Fitting a nanobody to a DUF7343 domain

The surface this nanobody covered in the models was mostly helical. One helix offered a greasy strip of valines with an asparagine beside it, a nearby helix ended in a glutamate and an arginine, and a tryptophan lay to one side. The target was a DUF7343 domain-containing protein, possibly just one domain of the full chain.

Target sequence: MKTYYAPGNGNGRENTAVVLKTLKPEERSIVNVLDAHGGTYLQKYITREAGLSRLKTHRMVAALSERGIVQVEKYGNTNQVKLAKWFHDGMHQP

Starting nanobody: QVQLQESGGGLVQAGGSLRLSCAASGNTSGLYLMGWYRQAPGKEREFVAAIFRTGETAYADSVKGRFTISRDNAKNTVYLQMNSLKPEDTAVYYCASLNNGYWGQGTQVTVSS

Predicted complex (target, then binder):
């Protein structure tokens, strides 16, 4: 008898919960701000809403990007920061 | 694409140790978050441990302090050192890439009392 599981079935929410436990408080604040804006926001506004310094926001966004939690794209004189799809989808799964 | 191959499973006495390996091959550049799940007969698959390629780890409460996940990025290999094994650790252990949904075929771990 075979047990059939689709890749990712039943794991998305659990995987996201795992990742959330690994975040520093400041990284968690950035993720929360991104999520409140549909998963994509400008770094200059993240700085304001997370209540962090520009330098700390830059460092934390870079750390999240290295871990594959966010994607960063240059946008004028700031960066556009987007939650990775695998992570963002898991934040909103039942 | 990516293939994940587990090894190191087997039969061990309670209190014993076992080390699982998971070798990744193919296009491994996107394997940011690797980990282990396990499934006992008749039960739901459950999270065991995960490690980012940058070294951060997470563990299920039931294995914390007994299991250690580690990673050799140069070899594209993830390890699970399992100490102080209990009969309730008996399961098929699956290696997975949590961020892209790749799974190994599993390796059986059986802990006898």
């Amino acid at each position: 008898m075979k047990t059939y599981y689709a890749p990712g079935n039943g794991n998305g929410r659990e995987n996201t919960a795992v990742v959330l436990k690994t975040l520093k408080p400041e990284e968690r604040s950035i993720v929360n701000v991104l999520d409140a804006h549909g998963g994509t926001y400008l770094q200059k506004y993240i700085t304001r809403e997370a209540g962090l310094s520009r330098l700390k926001t830059h460092r934390m966004v870079a750390a999240l990007s290295e871990r594959g939690i966010v994607q960063v794209e240059k946008y004028g004189n700031t960066n556009q920061v987007k939650l990775a799809k695998w992570f963002h989808d898991g934040m909103h799964q039942p | 694409q990516v293939q994940l191959q587990e090894s190191g499973g087997g039969l061990v006495q309670a209190g014993g140790s076992l080390r699982l390996s998971c070798a990744a091959s193919g296009n491994t550049s996107g394997l940011y978050l690797m980990g282990w799940y396990r499934q006992a007969p008749g039960k739901e698959r459950e999270f065991v441990a995960a490690i980012f390629r940058t070294g951060e780890t997470a563990y299920a409460d039931s294995v914390k302090g007994r299991f250690t996940i580690s990673r050799d990025n140069a070899k594209n290999t993830v390890y699970l050192q399992m100490n102080s094994l209990k009969p309730e650790d008996t399961a098929v252990y699956y290696c997975a890439s949590l961020n892209n949904g790749y799974w190994g075929q599993g390796t059986q771990v059986t802990v006898s009392s």

Residues are numbered sequentially along each chain, with no antibody numbering scheme. All structures and outcomes here were computed, with a prediction rather than an assay deciding each verdict.

In the starting model, the binder's CDR1 laid Y32 against target R67 and G68, and L33 against target W86. In CDR2, F52 covered target V19, T22, R67 and I69, T54 rested on target E66 and R67, and E56 formed a salt bridge with that arginine. From CDR3, L98 met target N15 and N99 met target W86. The framework took part too: Y37 hydrogen-bonded to target N15, F47 covered target V18, and W103 touched target P7.

Each design was made by mutating the incumbent, the best binder up to that point, and was judged against it.

Design 1. Introducing Y32I and T54D into the binder sharply lowered its predicted affinity. Y32 in CDR1 had lain against target R67 and G68, and T54 in CDR2 against target E66 and R67. The mutant could not be placed reliably on the target. Isoleucine removed a broad ring and aspartate brought a negative charge close to E66, so either could have been responsible. The starting binder remained the incumbent.

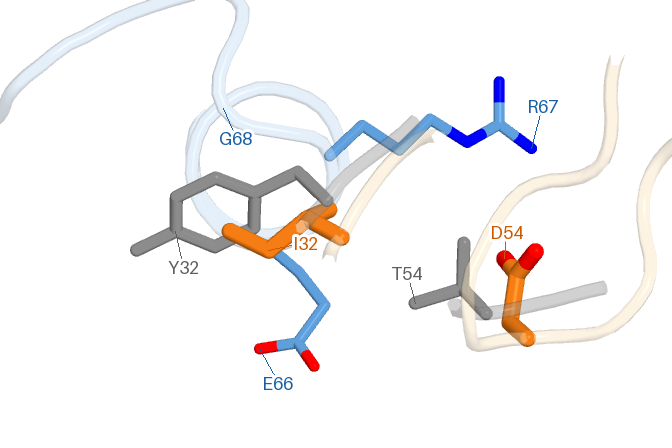
Binder mutations Y32I and T54D beside target E66, R67 and G68, with old side chains in gray, new ones in orange and target residues in blue. These views use one predicted model apiece and draw its polar contacts as dashes; a bond that most other predictions lack is treated as absent in the text.

Design 2. In silico, T54V with T57I weakened binding. Of these CDR2 threonines, T54 had touched target E66 and R67, while T57 only grazed target T22. No trustworthy pose emerged for the pair. Both swaps traded a hydroxyl for hydrocarbon, which may have suited the charged surroundings of position 54 poorly, but their effects could not be separated. Neither was kept.

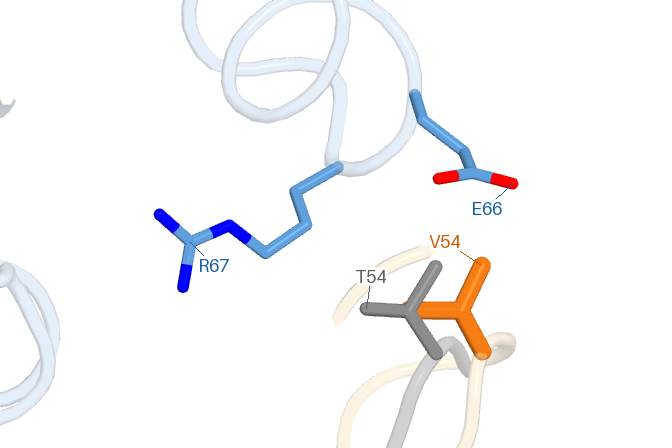
Binder mutation T54V with target E66 and R67.

Design 3. When the binder carried F52L and T54K, its predicted affinity fell. The ring of F52 had spanned target V19, T22, R67 and I69, and the smaller leucine probably could not cover as much. Lysine at 54 might have paired with target E66, but it also risked repulsion from R67. The model settled on no convincing arrangement, leaving both ideas unconfirmed and the incumbent unchanged.

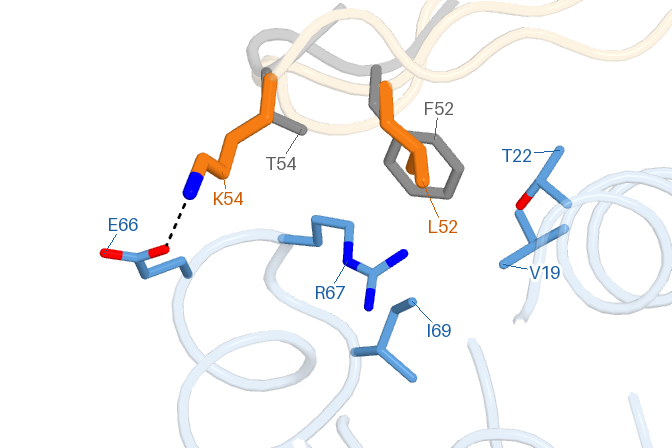
Binder mutations F52L and T54K among target V19, T22, E66, R67 and I69.

Design 4. L98T left the binder far behind the incumbent in predicted binding. This CDR3 leucine had pressed against target N15 while its backbone hydrogen-bonded to the same residue. With threonine, the docking became uncertain. A backbone bond is in principle open to either residue, so the likelier problem was a side chain too short and polar to fill the space. Leucine stayed.

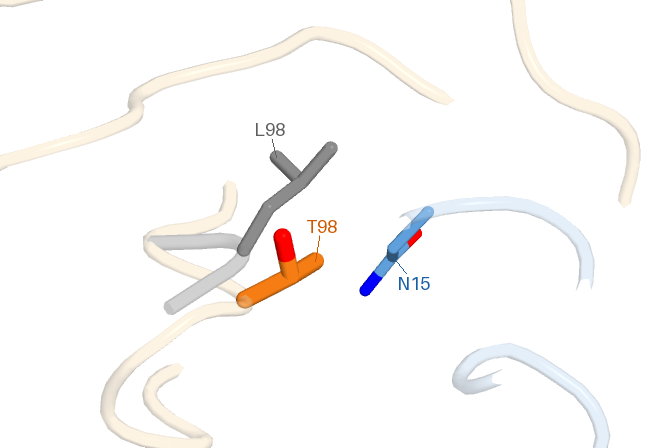
Binder mutation L98T, laid onto the earlier design's pose, next to target N15.

Design 5. L33I and R53K came next, and binding rose, according to the model. In CDR1, isoleucine leaned on target W86 just as leucine had. In CDR2, R53 had brushed target E66, whereas lysine found no lasting partner. Binder F52 also lost touch with target I69. These contacts did not explain the gain, and this design alone could not apportion it. The double mutant became the incumbent.

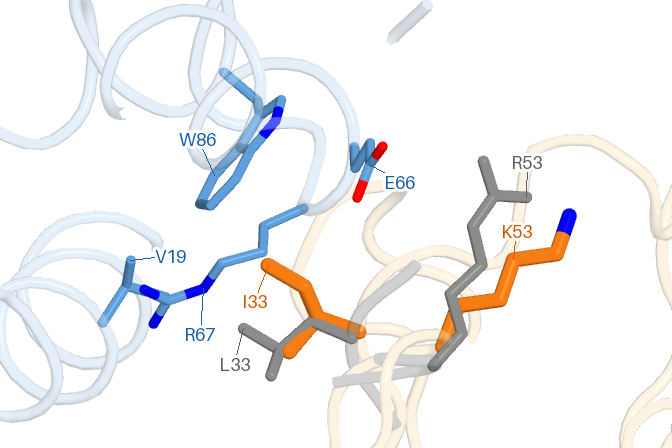
Binder mutations L33I and R53K with target V19, E66, R67 and W86.

Design 6. Introducing F52E and N99F caused a large drop in predicted affinity. F52 had been lying across target V19, T22 and R67, and N99 in CDR3 against target W86. The variant had no dependable pose. Burying a carboxylate against a valine would be costly, even with an arginine nearby, though the new ring at 99 might equally have been crowded. Both mutations were discarded.

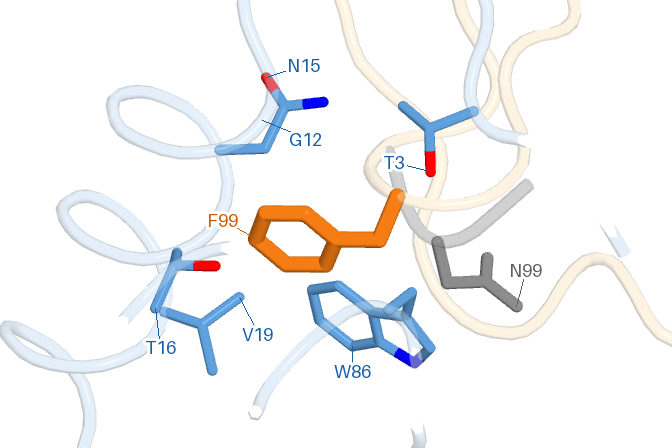
Binder mutation N99F, laid onto the earlier design's pose, with target T3, G12, N15, T16, V19 and W86.

Design 7. In silico, L98N weakened binding severely. In the incumbent, L98 touched target V18 as well as N15, and still made its backbone hydrogen bond. Asparagine is close to leucine in size but polar, and with it the model could not position the binder with any confidence. Taken with L98T, this suggested that the site needed a hydrophobic side chain. The incumbent stood.

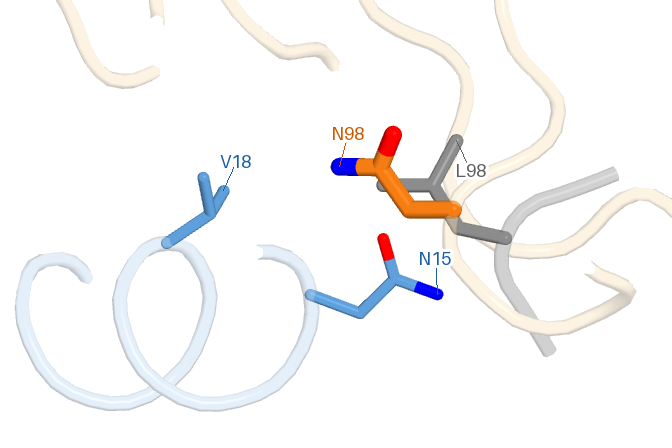
Binder mutation L98N beside target N15 and V18.

Design 8. With L98F and Y102T in CDR3, the binder's expected affinity rose. Phenylalanine preserved the backbone bond to target N15 and the packing against N15 and V18. Neither residue at 102 had a stable contact with the target. The binder shifted, bringing framework W103 against target N11. A larger hydrophobic group at 98 was a plausible source of the gain, although Y102T could have helped by reshaping the loop. Both were carried forward.

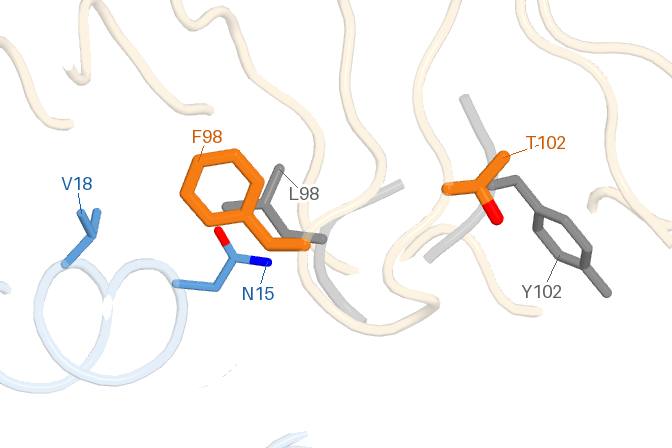
Binder mutations L98F and Y102T with target N15 and V18.

Design 9. The reversion K53R trailed the incumbent in predicted binding. Lysine had no consistent target partner, and the restored arginine again just brushed target E66. That slight touch did not account for the loss. Still, this single mutation showed that lysine was preferred in this background, and hinted that R53K had contributed to design 5. K53 was retained.

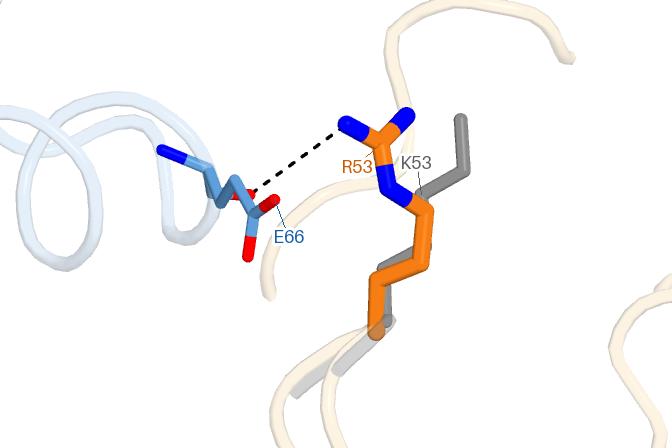
Binder mutation K53R near target E66.

Design 10. G101S was tried in CDR3, and modelled binding held about steady. Glycine had made glancing contact with target G8, while serine made none that lasted. The backbone hydrogen bond from binder F98 to target N15 also disappeared, suggesting that this bond was not essential by itself. With no advantage to the serine, the incumbent kept its glycine.

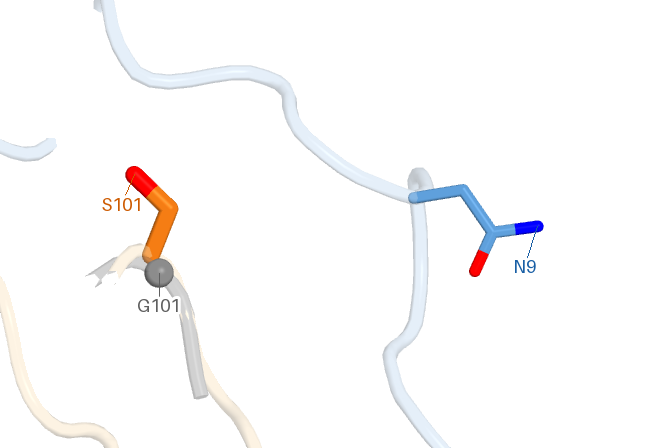
Binder mutation G101S with target N9.

Design 11. Introducing Y32D left predicted affinity roughly unchanged. Tyrosine had rested on target R67 and G68, which the shorter aspartate scarcely reached. Elsewhere, framework R45 gained a salt bridge to target E14, E56 settled against target R67, and framework Y94 met target P7. Those gains may have offset the missing ring. An aromatic residue at 32 thus looked dispensable, but the tie left Y32 in place.

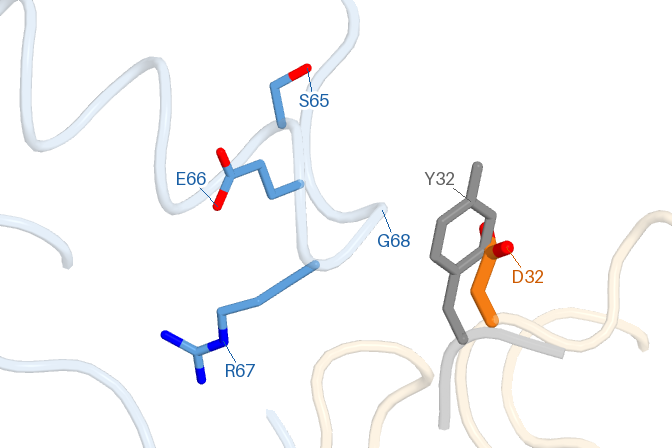
Binder mutation Y32D alongside target S65, E66, R67 and G68.

Design 12. In silico, E56W together with A58N reduced affinity greatly. Both CDR2 positions were only lightly engaged in the incumbent, E56 with target R67 and A58 with target V18 and T22. The mutant yielded no credible complex. Tryptophan removed a negative charge near the arginine, and asparagine put a larger, polar group beside the valine. Either might have done the damage, and neither was adopted.

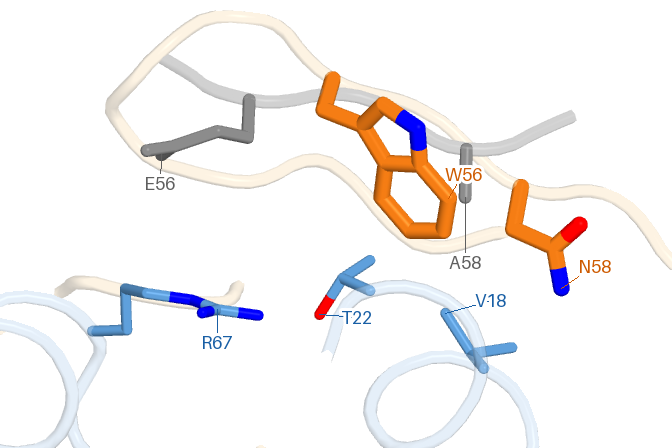
Binder mutations E56W and A58N with target V18, T22 and R67.

Design 13. Once the binder carried E56K and N99D, its predicted affinity fell steeply. E56 had sat at the edge of target R67, and N99 against target W86. The model could not dock this variant convincingly. Lysine would have set one positive charge near another, a reasonable suspect, although the aspartate's share was unknown. The incumbent was unchanged.

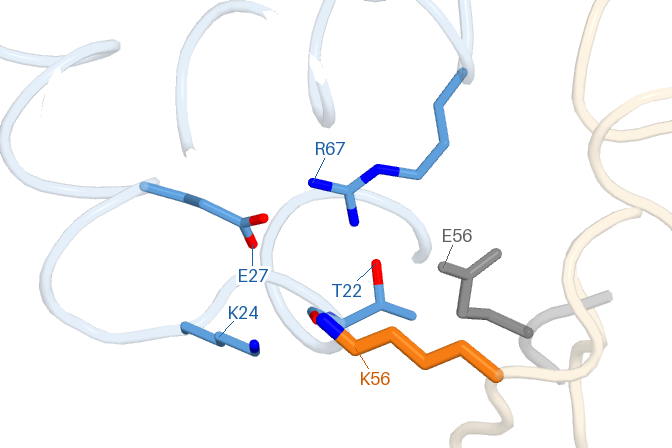
Binder mutation E56K with target T22, K24, E27 and R67.

Design 14. E56D paired with N99E outperformed the incumbent in predicted binding. Aspartate at 56 kept both the negative charge and the light touch on target R67, and glutamate at 99 still lay against target W86. The pose moved, and binder F98 now reached target V19 and W86 too. That extra hydrophobic packing may have supplied the improvement, but it could not be credited to either mutation alone. This became the new incumbent.

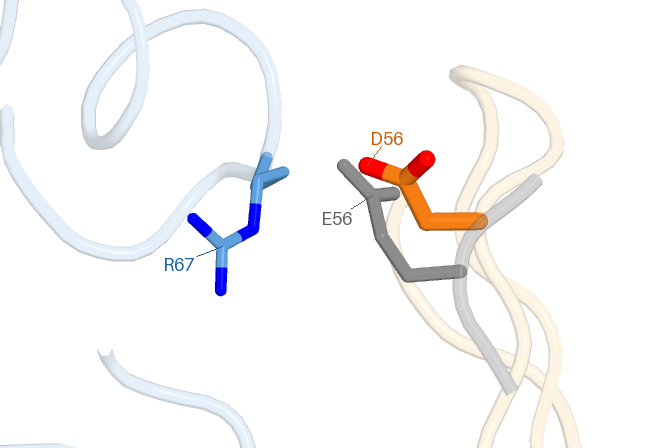
Binder mutation E56D near target R67.

Design 15. A50L was tried in CDR2, and computed binding improved. Alanine had made no regular contact with the target, whereas leucine just reached target V18, V19 and T22. As the binder resettled, I33 gained contact with target V19 and F98 let go of target W86. Leucine probably filled a gap over the valine strip without crowding it. The mutation was kept.

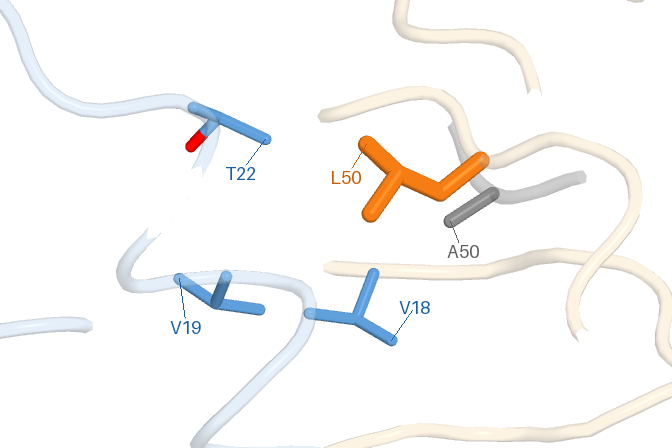
Binder mutation A50L facing target V18, V19 and T22.

Design 16. Introducing F52I cut predicted affinity drastically. Phenylalanine had continued to bridge target V19, T22 and R67, and isoleucine gave no reliable binding mode. Because this mutation came alone, it showed that hydrophobicity was not enough here. The reach and flat face of the ring seemed to matter, consistent with the losses in designs 3 and 6. F52 stayed.

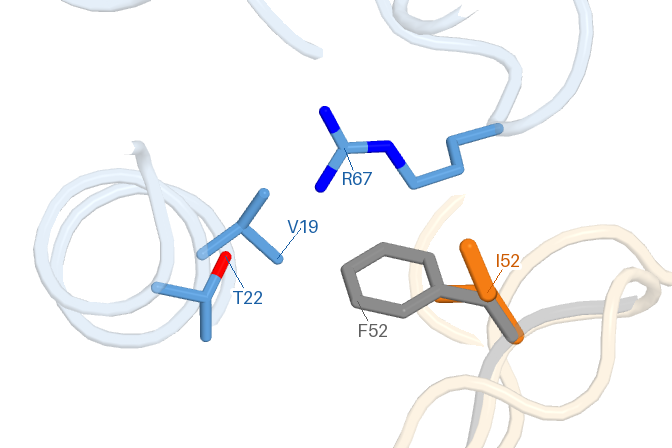
Binder mutation F52I, laid onto the earlier design's pose, with target V19, T22 and R67.

Design 17. In silico, Y32N with L50F made binding much weaker. Y32 had covered target E66, R67 and G68, while asparagine only skimmed the last two. Phenylalanine at 50 pressed more fully on target V18, V19 and T22 than leucine had, so closer contact did not guarantee a better design. The earlier tolerance of Y32D cast some suspicion on an oversized F50, but the background had changed since then and neither mutation was isolated. Both were dropped.

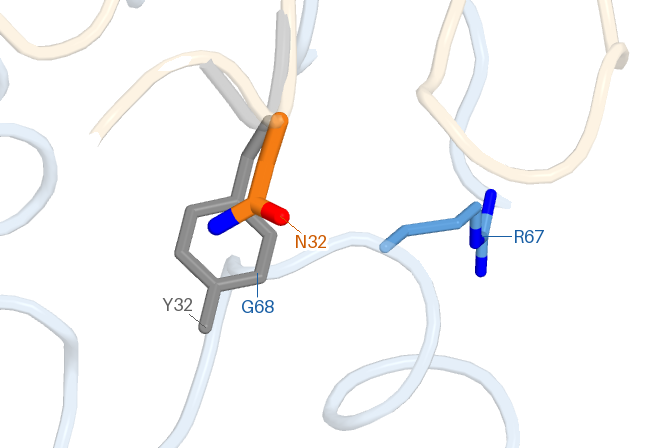
Binder mutation Y32N with target R67 and G68, the old binder laid onto the new pose.

Design 18. When the binder carried F98Y, its expected affinity declined. Tyrosine made the same backbone bond to target N15 and touched the same N15, V18 and V19, so the contacts alone offered no explanation. The added hydroxyl may have been awkward to bury, in keeping with the poor showing of threonine and asparagine here. Phenylalanine remained.

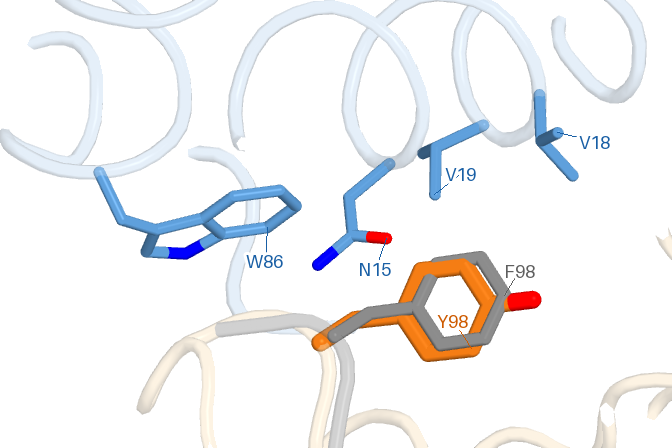
Binder mutation F98Y among target N15, V18, V19 and W86.

The best binder overall was design 15, carrying L33I, A50L, R53K, E56D, L98F, N99E and Y102T. It was predicted to bind far better than the start, and its interface was modelled with confidence.

Final nanobody: QVQLQESGGGLVQAGGSLRLSCAASGNTSGLYIMGWYRQAPGKEREFVALIFKTGDTAYADSVKGRFTISRDNAKNTVYLQMNSLKPEDTAVYYCASFENGTWGQGTQVTVSS

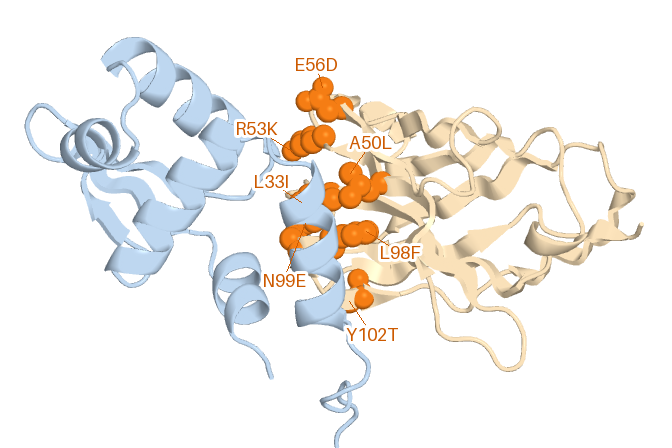
The whole final complex, with the target in pale blue, the binder in pale orange and the side chains that differ from the start as orange spheres.

The predictions favored a hydrophobic cover over target V18, V19 and T22. Binder positions 52 and 98 had the clearest needs: phenylalanine at 52, reaching across to target R67, and phenylalanine or leucine at 98, against target N15 and the valines. Leucine did better than alanine at 50. Around these, binder F47 covered target V18, I33 linked target V19 and W86, and E99 rested on W86. Framework Y37 hydrogen-bonded to target N15 and R45 paired with target E14, though neither binder residue was mutated to test its worth.

Near target E66 and R67, the models favored lysine over arginine at binder position 53, while position 32 accepted aspartate as well as tyrosine. Keeping threonine at 54 and an acidic residue at 56 looked prudent, although the evidence came only from paired mutations. The predictions argued most directly against polar side chains at 98 and against giving up the ring at 52, and more tentatively against a positive charge at 56 or anything bulkier than leucine at 50.